# Side-chain replacements in a minibinder for UDP-glucose 4-epimerase

The starting design was a 94-residue minibinder that laid two helices against UDP-glucose 4-epimerase from Paraburkholderia, whose sequence here may represent a single domain.

Target sequence: MTISGNVSDDDWSVIATTHPTHGGFDCSIQLSHHTPEGIFKHEFMHSSIFPTEREAILAGLREGMDWVRLKMANTMSIQPLDE

Starting binder: NKKKKKKKDNDDDDDDDFLILMLLLQIFEMFAEPIAELAKRLRRVKRNRRNRDEGDEEGEIIIKIIIAEIAKWMRRMSRVLAQLAEIVRQLMNQ

Binder helix 1 ran along a target helix, placing Leu19, Leu23 and Met30 on the face formed by the target's Leu58, Arg62, Met65 and Arg69. Binder helix 2 followed a target strand, with Arg76 and Arg79 near the acidic target residues Asp9, Asp10 and Asp11, and Leu91 against target Ile57 and Leu58.

All structures and binding outcomes here were computed predictions, untested by experiment. Each variant was made from, and compared with, the best design so far, called the baseline.

## 1. Asp16Pro + Glu33Leu

With Asp16Pro + Glu33Leu in helix 1, predicted binding was about the same. Proline gave up a salt bridge to target Arg54, but packed there instead and removed a negative charge near target Glu55, changes that may have offset each other. Position 33 lost only a marginal contact. Neither replacement was kept.

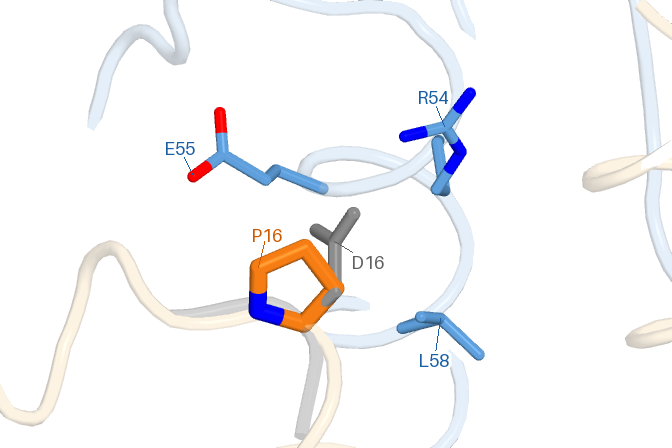
Asp16Pro beside target Arg54, Glu55 and Leu58, with the old side chain gray, the new one orange and target residues blue. Dashes in these pictures mark polar contacts in a single prediction; the description keeps to bonds found in a majority of the models.

## 2. Val80Tyr + Gln83Leu

The Val80Tyr + Gln83Leu variant was predicted to bind far worse. In helix 2, Val80 had rested against target Asp9 and Trp12, while Gln83 hydrogen-bonded to the backbone of target Ser8. No reliable pose emerged. Tyrosine may have been too bulky, and a leucine side chain cannot form that bond.

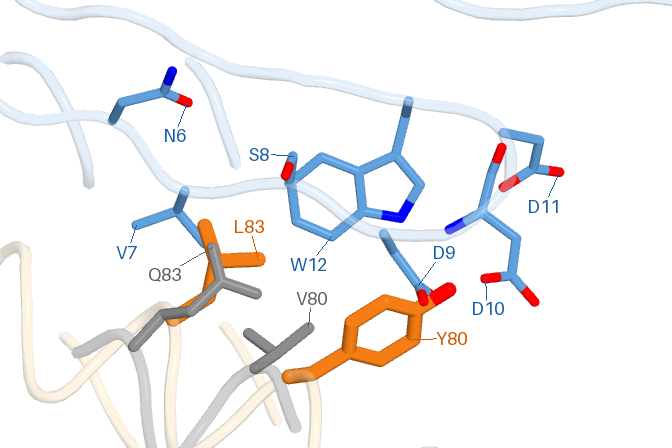
Val80Tyr + Gln83Leu laid onto the earlier pose, beside target residues Asn6 through Trp12.

## 3. Leu23Thr + Lys72Asp

Predicted affinity decreased sharply with Leu23Thr + Lys72Asp. Binder Leu23 had touched target Leu58, Leu61, Arg62 and Met65; threonine reached only Leu58, and the binder shifted. Position 72 in helix 2 had no stable contact before or after. Lost packing in this sequence context, or an indirect effect of the charge reversal, could have been responsible.

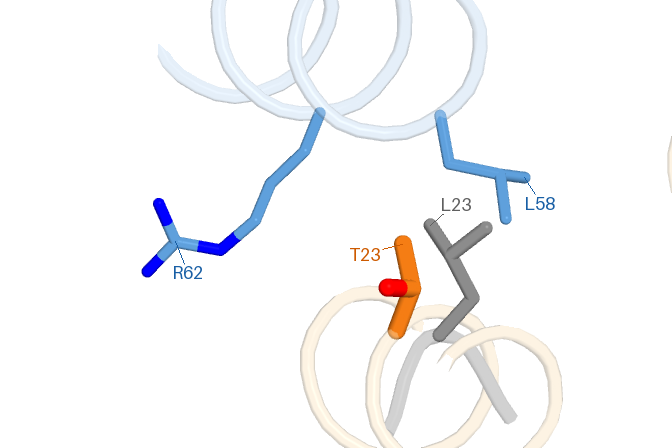
Leu23Thr near target Leu58 and Arg62, with the old binder laid onto the new pose.

## 4. Asp16Gln + Val80Arg

Asp16Gln + Val80Arg was far inferior by the score, and the binder could not be placed with confidence. Glutamine removed the charge that had paired with target Arg54, a loss tolerated in variant 1. Suspicion therefore fell on binder Arg80, perhaps too long and polar for the site beside target Trp12, despite the nearby acids.

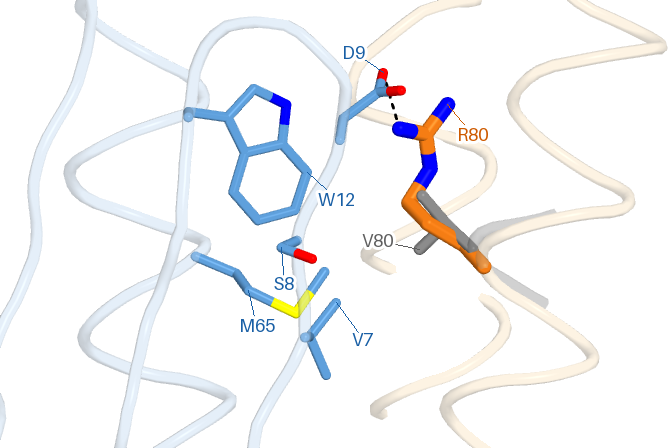
Val80Arg among target Val7, Ser8, Asp9, Trp12 and Met65.

## 5. Ile27Trp + Ile87Ser

Predicted binding was much weaker for Ile27Trp + Ile87Ser. Binder Ile27 had packed against target Met65, and binder Ile87 against target Gly5 and Leu61. The variant had no dependable pose. Tryptophan may have crowded the first site, or the small, polar serine may have left the second unfilled.

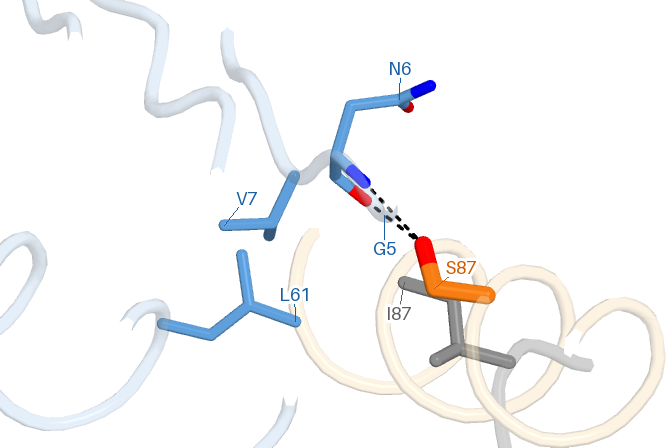
Ile87Ser beside target Gly5, Asn6, Val7 and Leu61.

## 6. Asp15Asn + Arg76Lys

Asp15Asn + Arg76Lys left predicted affinity essentially unchanged. Asparagine exchanged a like-charge approach to target Glu55 for a hydrogen bond. Lysine preserved the salt bridges to target Asp9 and Asp11, suggesting that either positive side chain could serve. Some packing was lost elsewhere, and the baseline stood.

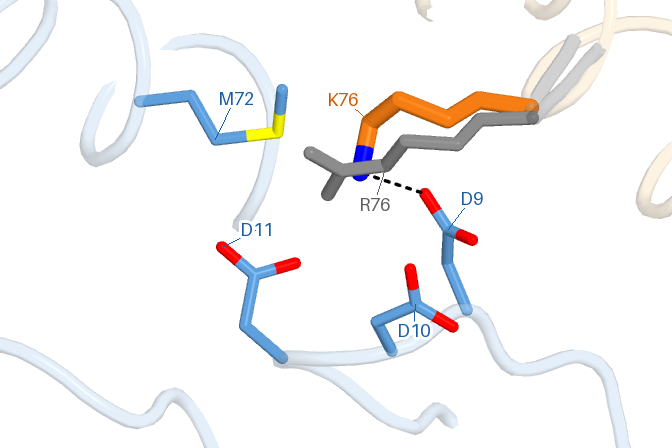
Arg76Lys with target Asp9, Asp10, Asp11 and Met72.

## 7. Met30Glu + Leu91Asp

The Met30Glu + Leu91Asp variant was predicted to bind much worse. Binder Met30 had lain among target Trp12, Met65, Val68, Arg69 and Met72, and binder Leu91 against target Arg54, Ile57 and Leu58. No convincing complex formed, plausibly because burying carboxylates on these largely nonpolar surfaces strips them of water.

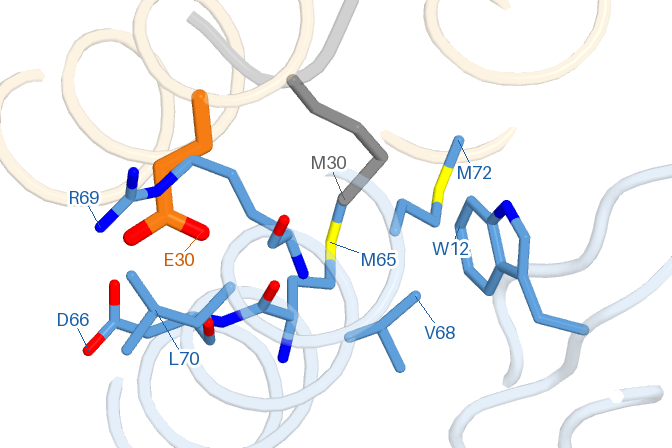
Met30Glu laid onto the earlier pose, near target Trp12, Met65, Val68, Arg69 and Met72.

## 8. Phe31Leu + Leu91Lys

Predicted affinity was far lower with Phe31Leu + Leu91Lys, and the pose was uncertain. Phe31 in helix 1 had only grazed target Asp9 and Trp12, whereas binder Leu91 had been well packed. Charges of both signs at position 91 had now accompanied large losses, suggesting a need for a nonpolar residue, although neither was tested alone.

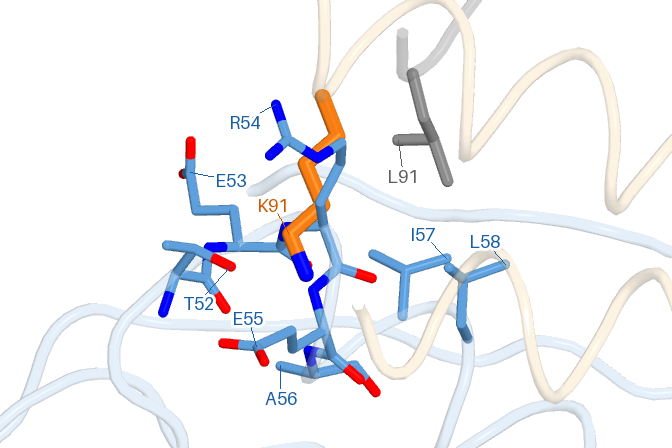
Leu91Lys laid onto the earlier pose, beside target residues Thr52 through Leu58.

## 9. Leu23Ile + Trp73Asn

Leu23Ile + Trp73Asn was about level with the baseline by the score. Isoleucine retained contact with target Leu58, Arg62 and Met65, though not Leu61. In helix 2, asparagine gave up tryptophan's packing against target Met72 and Met76, which therefore seemed dispensable. The pair was not carried forward.

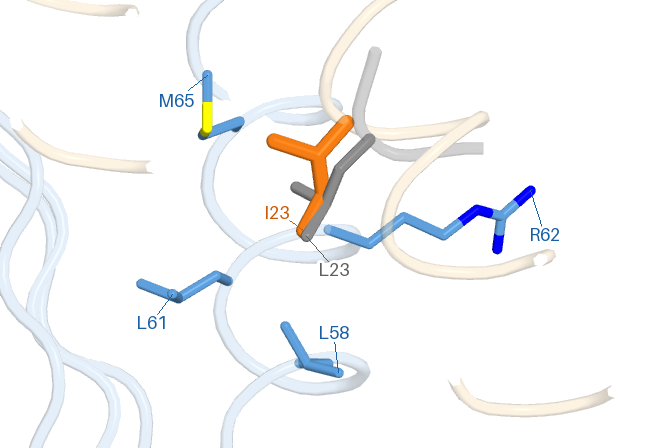
Leu23Ile against target Leu58, Leu61, Arg62 and Met65.

## 10. Phe31Tyr + Ile62Arg

The Phe31Tyr + Ile62Arg variant was predicted to bind better. Tyrosine adds a hydroxyl to the ring, and it turned a glancing contact into hydrogen bonds with target Asp9 and Trp12. Binder position 62, in helix 2, made no lasting contact in either form, so tyrosine was the likelier cause, though it was not isolated. Both replacements entered the baseline.

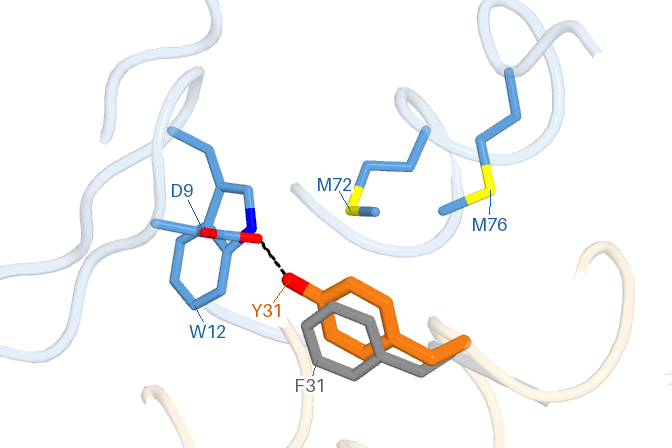
Phe31Tyr with target Asp9, Trp12, Met72 and Met76.

## 11. Glu29Ile + Tyr31Arg

With Glu29Ile + Tyr31Arg, predicted binding was much weaker. Arginine lost tyrosine's hydrogen bonds and merely brushed target Trp12, isoleucine lost a faint contact with target Arg69, and the binder moved. A flexible cation apparently could not substitute for a hydroxyl held on a rigid ring, although position 29 may have contributed.

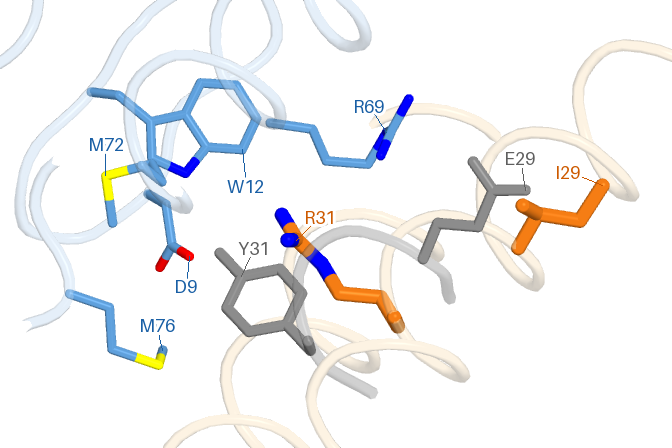
Glu29Ile + Tyr31Arg near target Asp9, Trp12, Arg69, Met72 and Met76.

## 12. Val80Glu + Gln94Lys

Predicted affinity decreased greatly with Val80Glu + Gln94Lys. Glutamate still packed against target Asp9 and Trp12, but brought its negative charge close to that aspartate. Lysine, at the binder's C terminus, lost only slight contacts with target Ile3 and Glu53. Repulsion offered the simplest explanation, and every larger, more polar substitute for binder Val80 had now fared poorly.

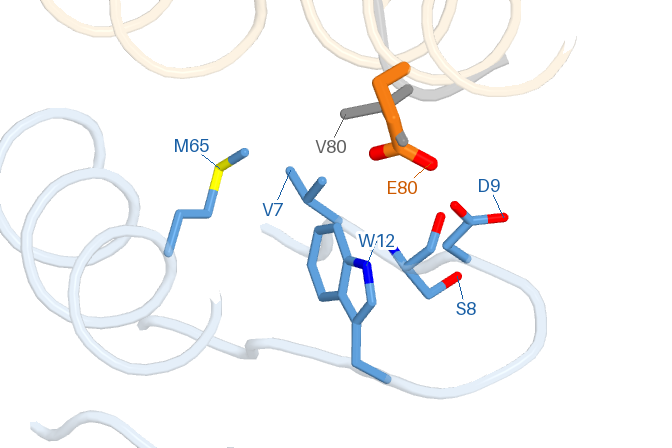
Val80Glu among target Val7, Ser8, Asp9, Trp12 and Met65.

## 13. Glu29Ser + Glu69Ser

Glu29Ser + Glu69Ser was predicted to bind about as well as the baseline and was not kept. Binder Ser29, like the glutamate, scarcely reached target Arg69, while binder position 69 in helix 2 had no regular partner. This tolerance at position 29 pointed further toward Tyr31Arg as the problem in variant 11.

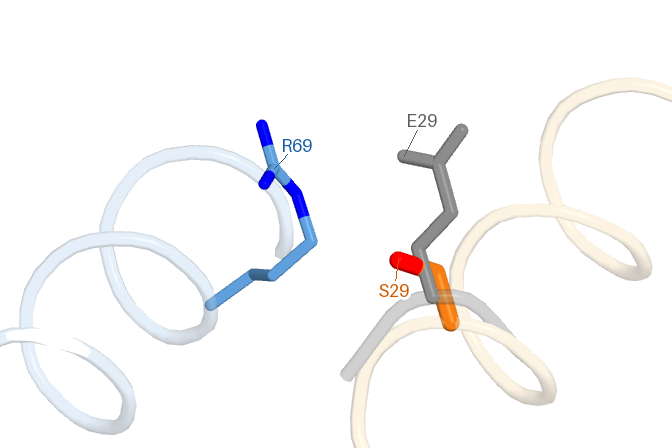
Glu29Ser beside target Arg69.

## 14. Asp13Arg + Asp15Glu

Asp13Arg + Asp15Glu made little difference to predicted affinity. Arginine removed a salt bridge that the baseline made to target Arg54, and glutamate kept a negative charge near target Glu55. Charge pairing this early in helix 1 seemed to matter little, and the baseline was retained.

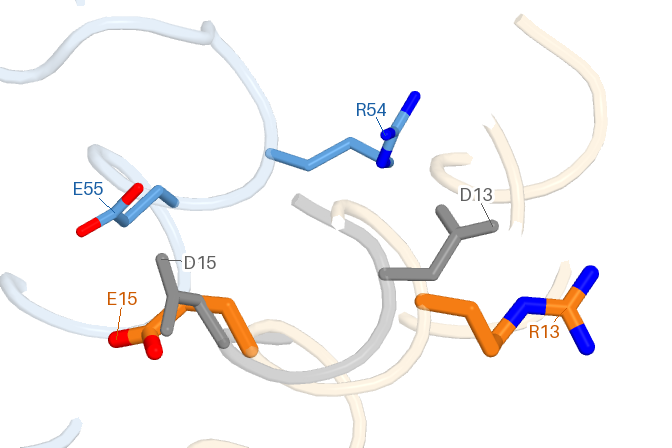
Asp13Arg + Asp15Glu near target Arg54 and Glu55.

## 15. Leu23Thr + Met30Ile

Predicted affinity increased with Leu23Thr + Met30Ile. Threonine lost contact with target Leu61 but still packed against target Leu58 and Arg62, adding a hydrogen bond to the latter. Isoleucine kept target Trp12 and Arg69 as partners and exchanged Val68 for Met65 and Met72. Both replacements joined the baseline.

Leu23Thr had also appeared in variant 3, where the pose shifted and threonine made no such bond. Its effect may depend on the surrounding residues, or the accompanying replacements may have decided both outcomes.

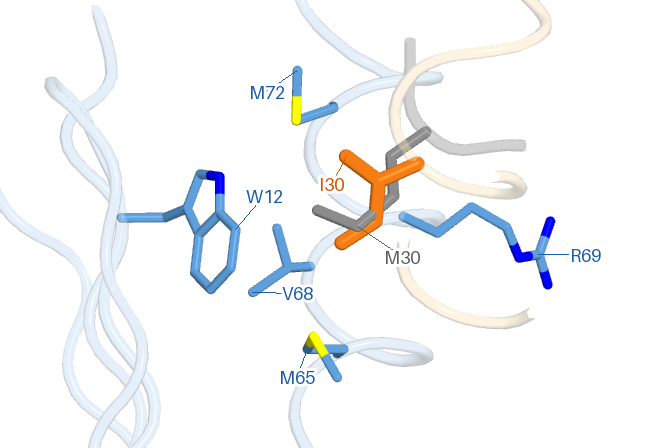
Met30Ile among target Trp12, Met65, Val68, Arg69 and Met72.

## 16. Gln26Ile + Ile87Leu

Gln26Ile + Ile87Leu was inferior by the score. In helix 1, isoleucine preserved glutamine's packing but could not hydrogen-bond to target Asp66. Binder Leu87 touched target Gly5 but no longer Asn6 or Leu61, suggesting that side-chain branching mattered. Binder Thr23 also lost its packing and hydrogen bond.

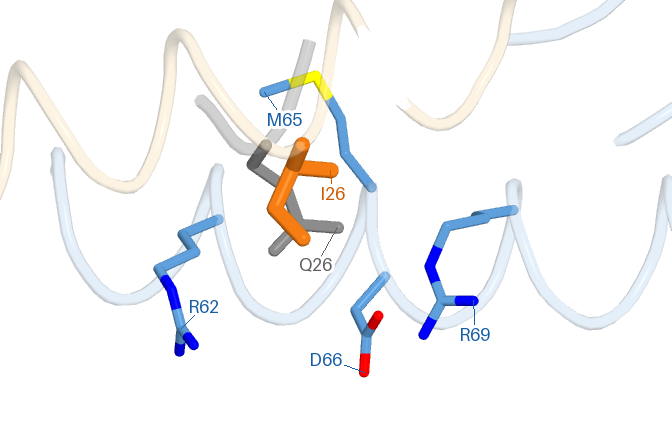
Gln26Ile with target Arg62, Met65, Asp66 and Arg69.

## 17. Gln26Ile + Ile30Leu

Predicted binding was weaker with Gln26Ile + Ile30Leu. Leucine touched target Val68 in place of Met65, and the hydrogen bonds to target Asp66 and, from binder Thr23, to target Arg62 again disappeared. Sharing these losses with variant 16 implicated Gln26Ile, without isolating it.

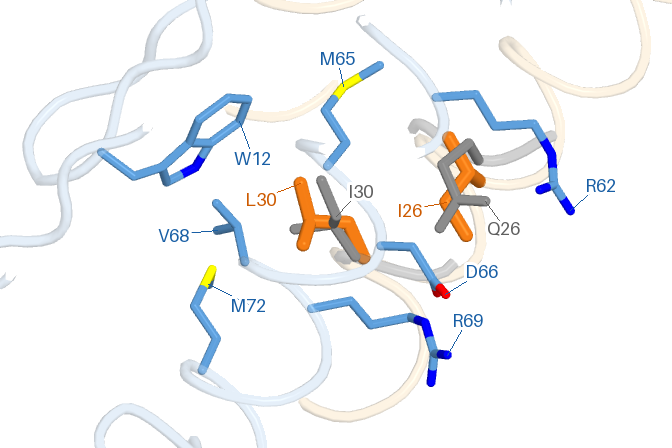
Gln26Ile + Ile30Leu near target Trp12, Arg62, Met65, Asp66 and Val68.

## 18. Arg76Phe + Leu91Met

The Arg76Phe + Leu91Met variant was predicted to bind far worse. Phenylalanine forfeited the salt bridges to target Asp9 and Asp11 and, in a shifted pose, settled against target Trp12, Val68 and Met72. Methionine retained most of leucine's contacts. The new nonpolar packing probably failed to compensate for the lost charge pairing.

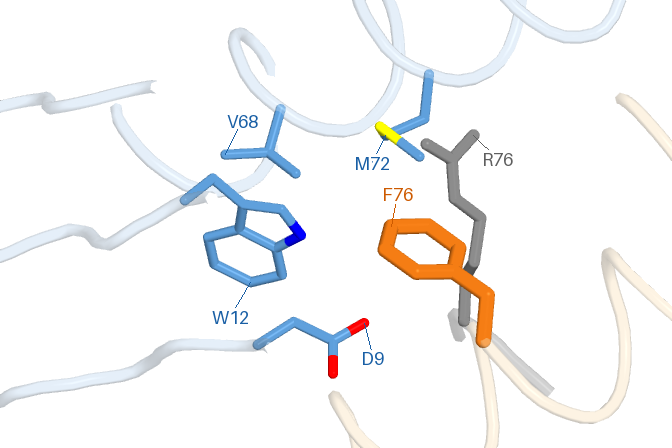
Arg76Phe near target Asp9, Trp12, Val68 and Met72, with the old binder laid onto the new pose.

## 19. Ile20Trp + Pro34Thr

Predicted affinity was much lower with Ile20Trp + Pro34Thr, both in helix 1. Isoleucine had only skimmed target Leu58; tryptophan hydrogen-bonded to its backbone and packed against target Leu58, Leu61, Arg62 and Met65. However, neighboring contacts rearranged, and binder Asp16 lost its salt bridge. Threonine lost a faint contact with target Ile78. The large ring may have displaced its neighbors, or removing proline may have reshaped the helix.

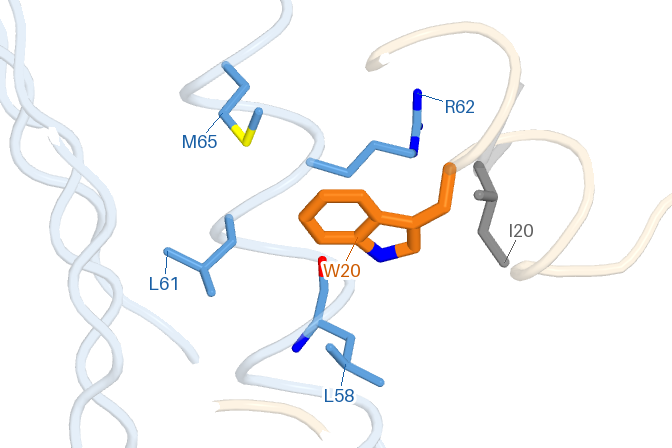
Ile20Trp near target Leu58, Leu61, Arg62 and Met65, with the old binder laid onto the new pose.

## The resulting design and the target's preferences

Variant 15 was the best overall. It carried Leu23Thr + Met30Ile + Phe31Tyr + Ile62Arg, had a confidently modelled interface, and was predicted to bind far better than the starting design.

Final binder: NKKKKKKKDNDDDDDDDFLILMTLLQIFEIYAEPIAELAKRLRRVKRNRRNRDEGDEEGEIRIKIIIAEIAKWMRRMSRVLAQLAEIVRQLMNQ

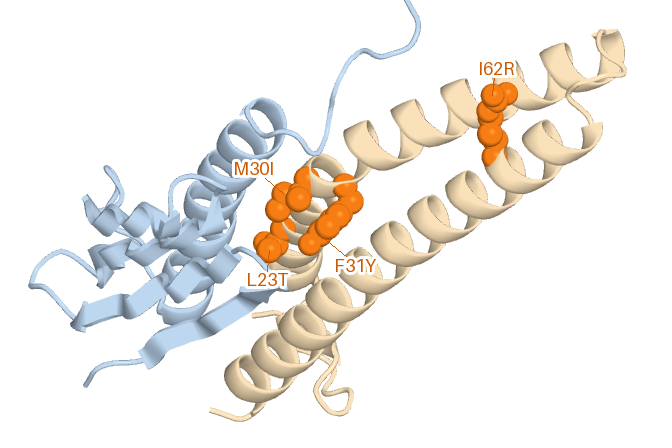
The final complex, with the target pale blue, the binder pale orange and side chains that differ from the start as orange spheres.

Because replacements came in pairs, preferences at single positions remained inferences. On binder helix 1, the predictions favored nonpolar Ile27 and Ile30 over target Met65, accompanied by well-placed hydrogen bonds: Tyr31 to target Asp9 and Trp12, Gln26 to target Asp66 and, in this background, Thr23 to target Arg62.

On binder helix 2, they favored a positive residue at position 76, alongside Arg79, facing target Asp9 through Asp11. A compact Val80 lay beside target Trp12, Gln83 bonded to the target strand, and nonpolar Ile87 and Leu91 covered target Leu61, Ile57 and Leu58.

Binder positions 13, 15, 16, 29, 33, 69 and 73 each tolerated a replacement. The predictions disfavored variants that put charge at binder positions 30, 31, 80 or 91, added large rings at 20, 27 or 80, altered Ile87, or traded the polar interactions at 26, 76 or 83 for nonpolar side chains.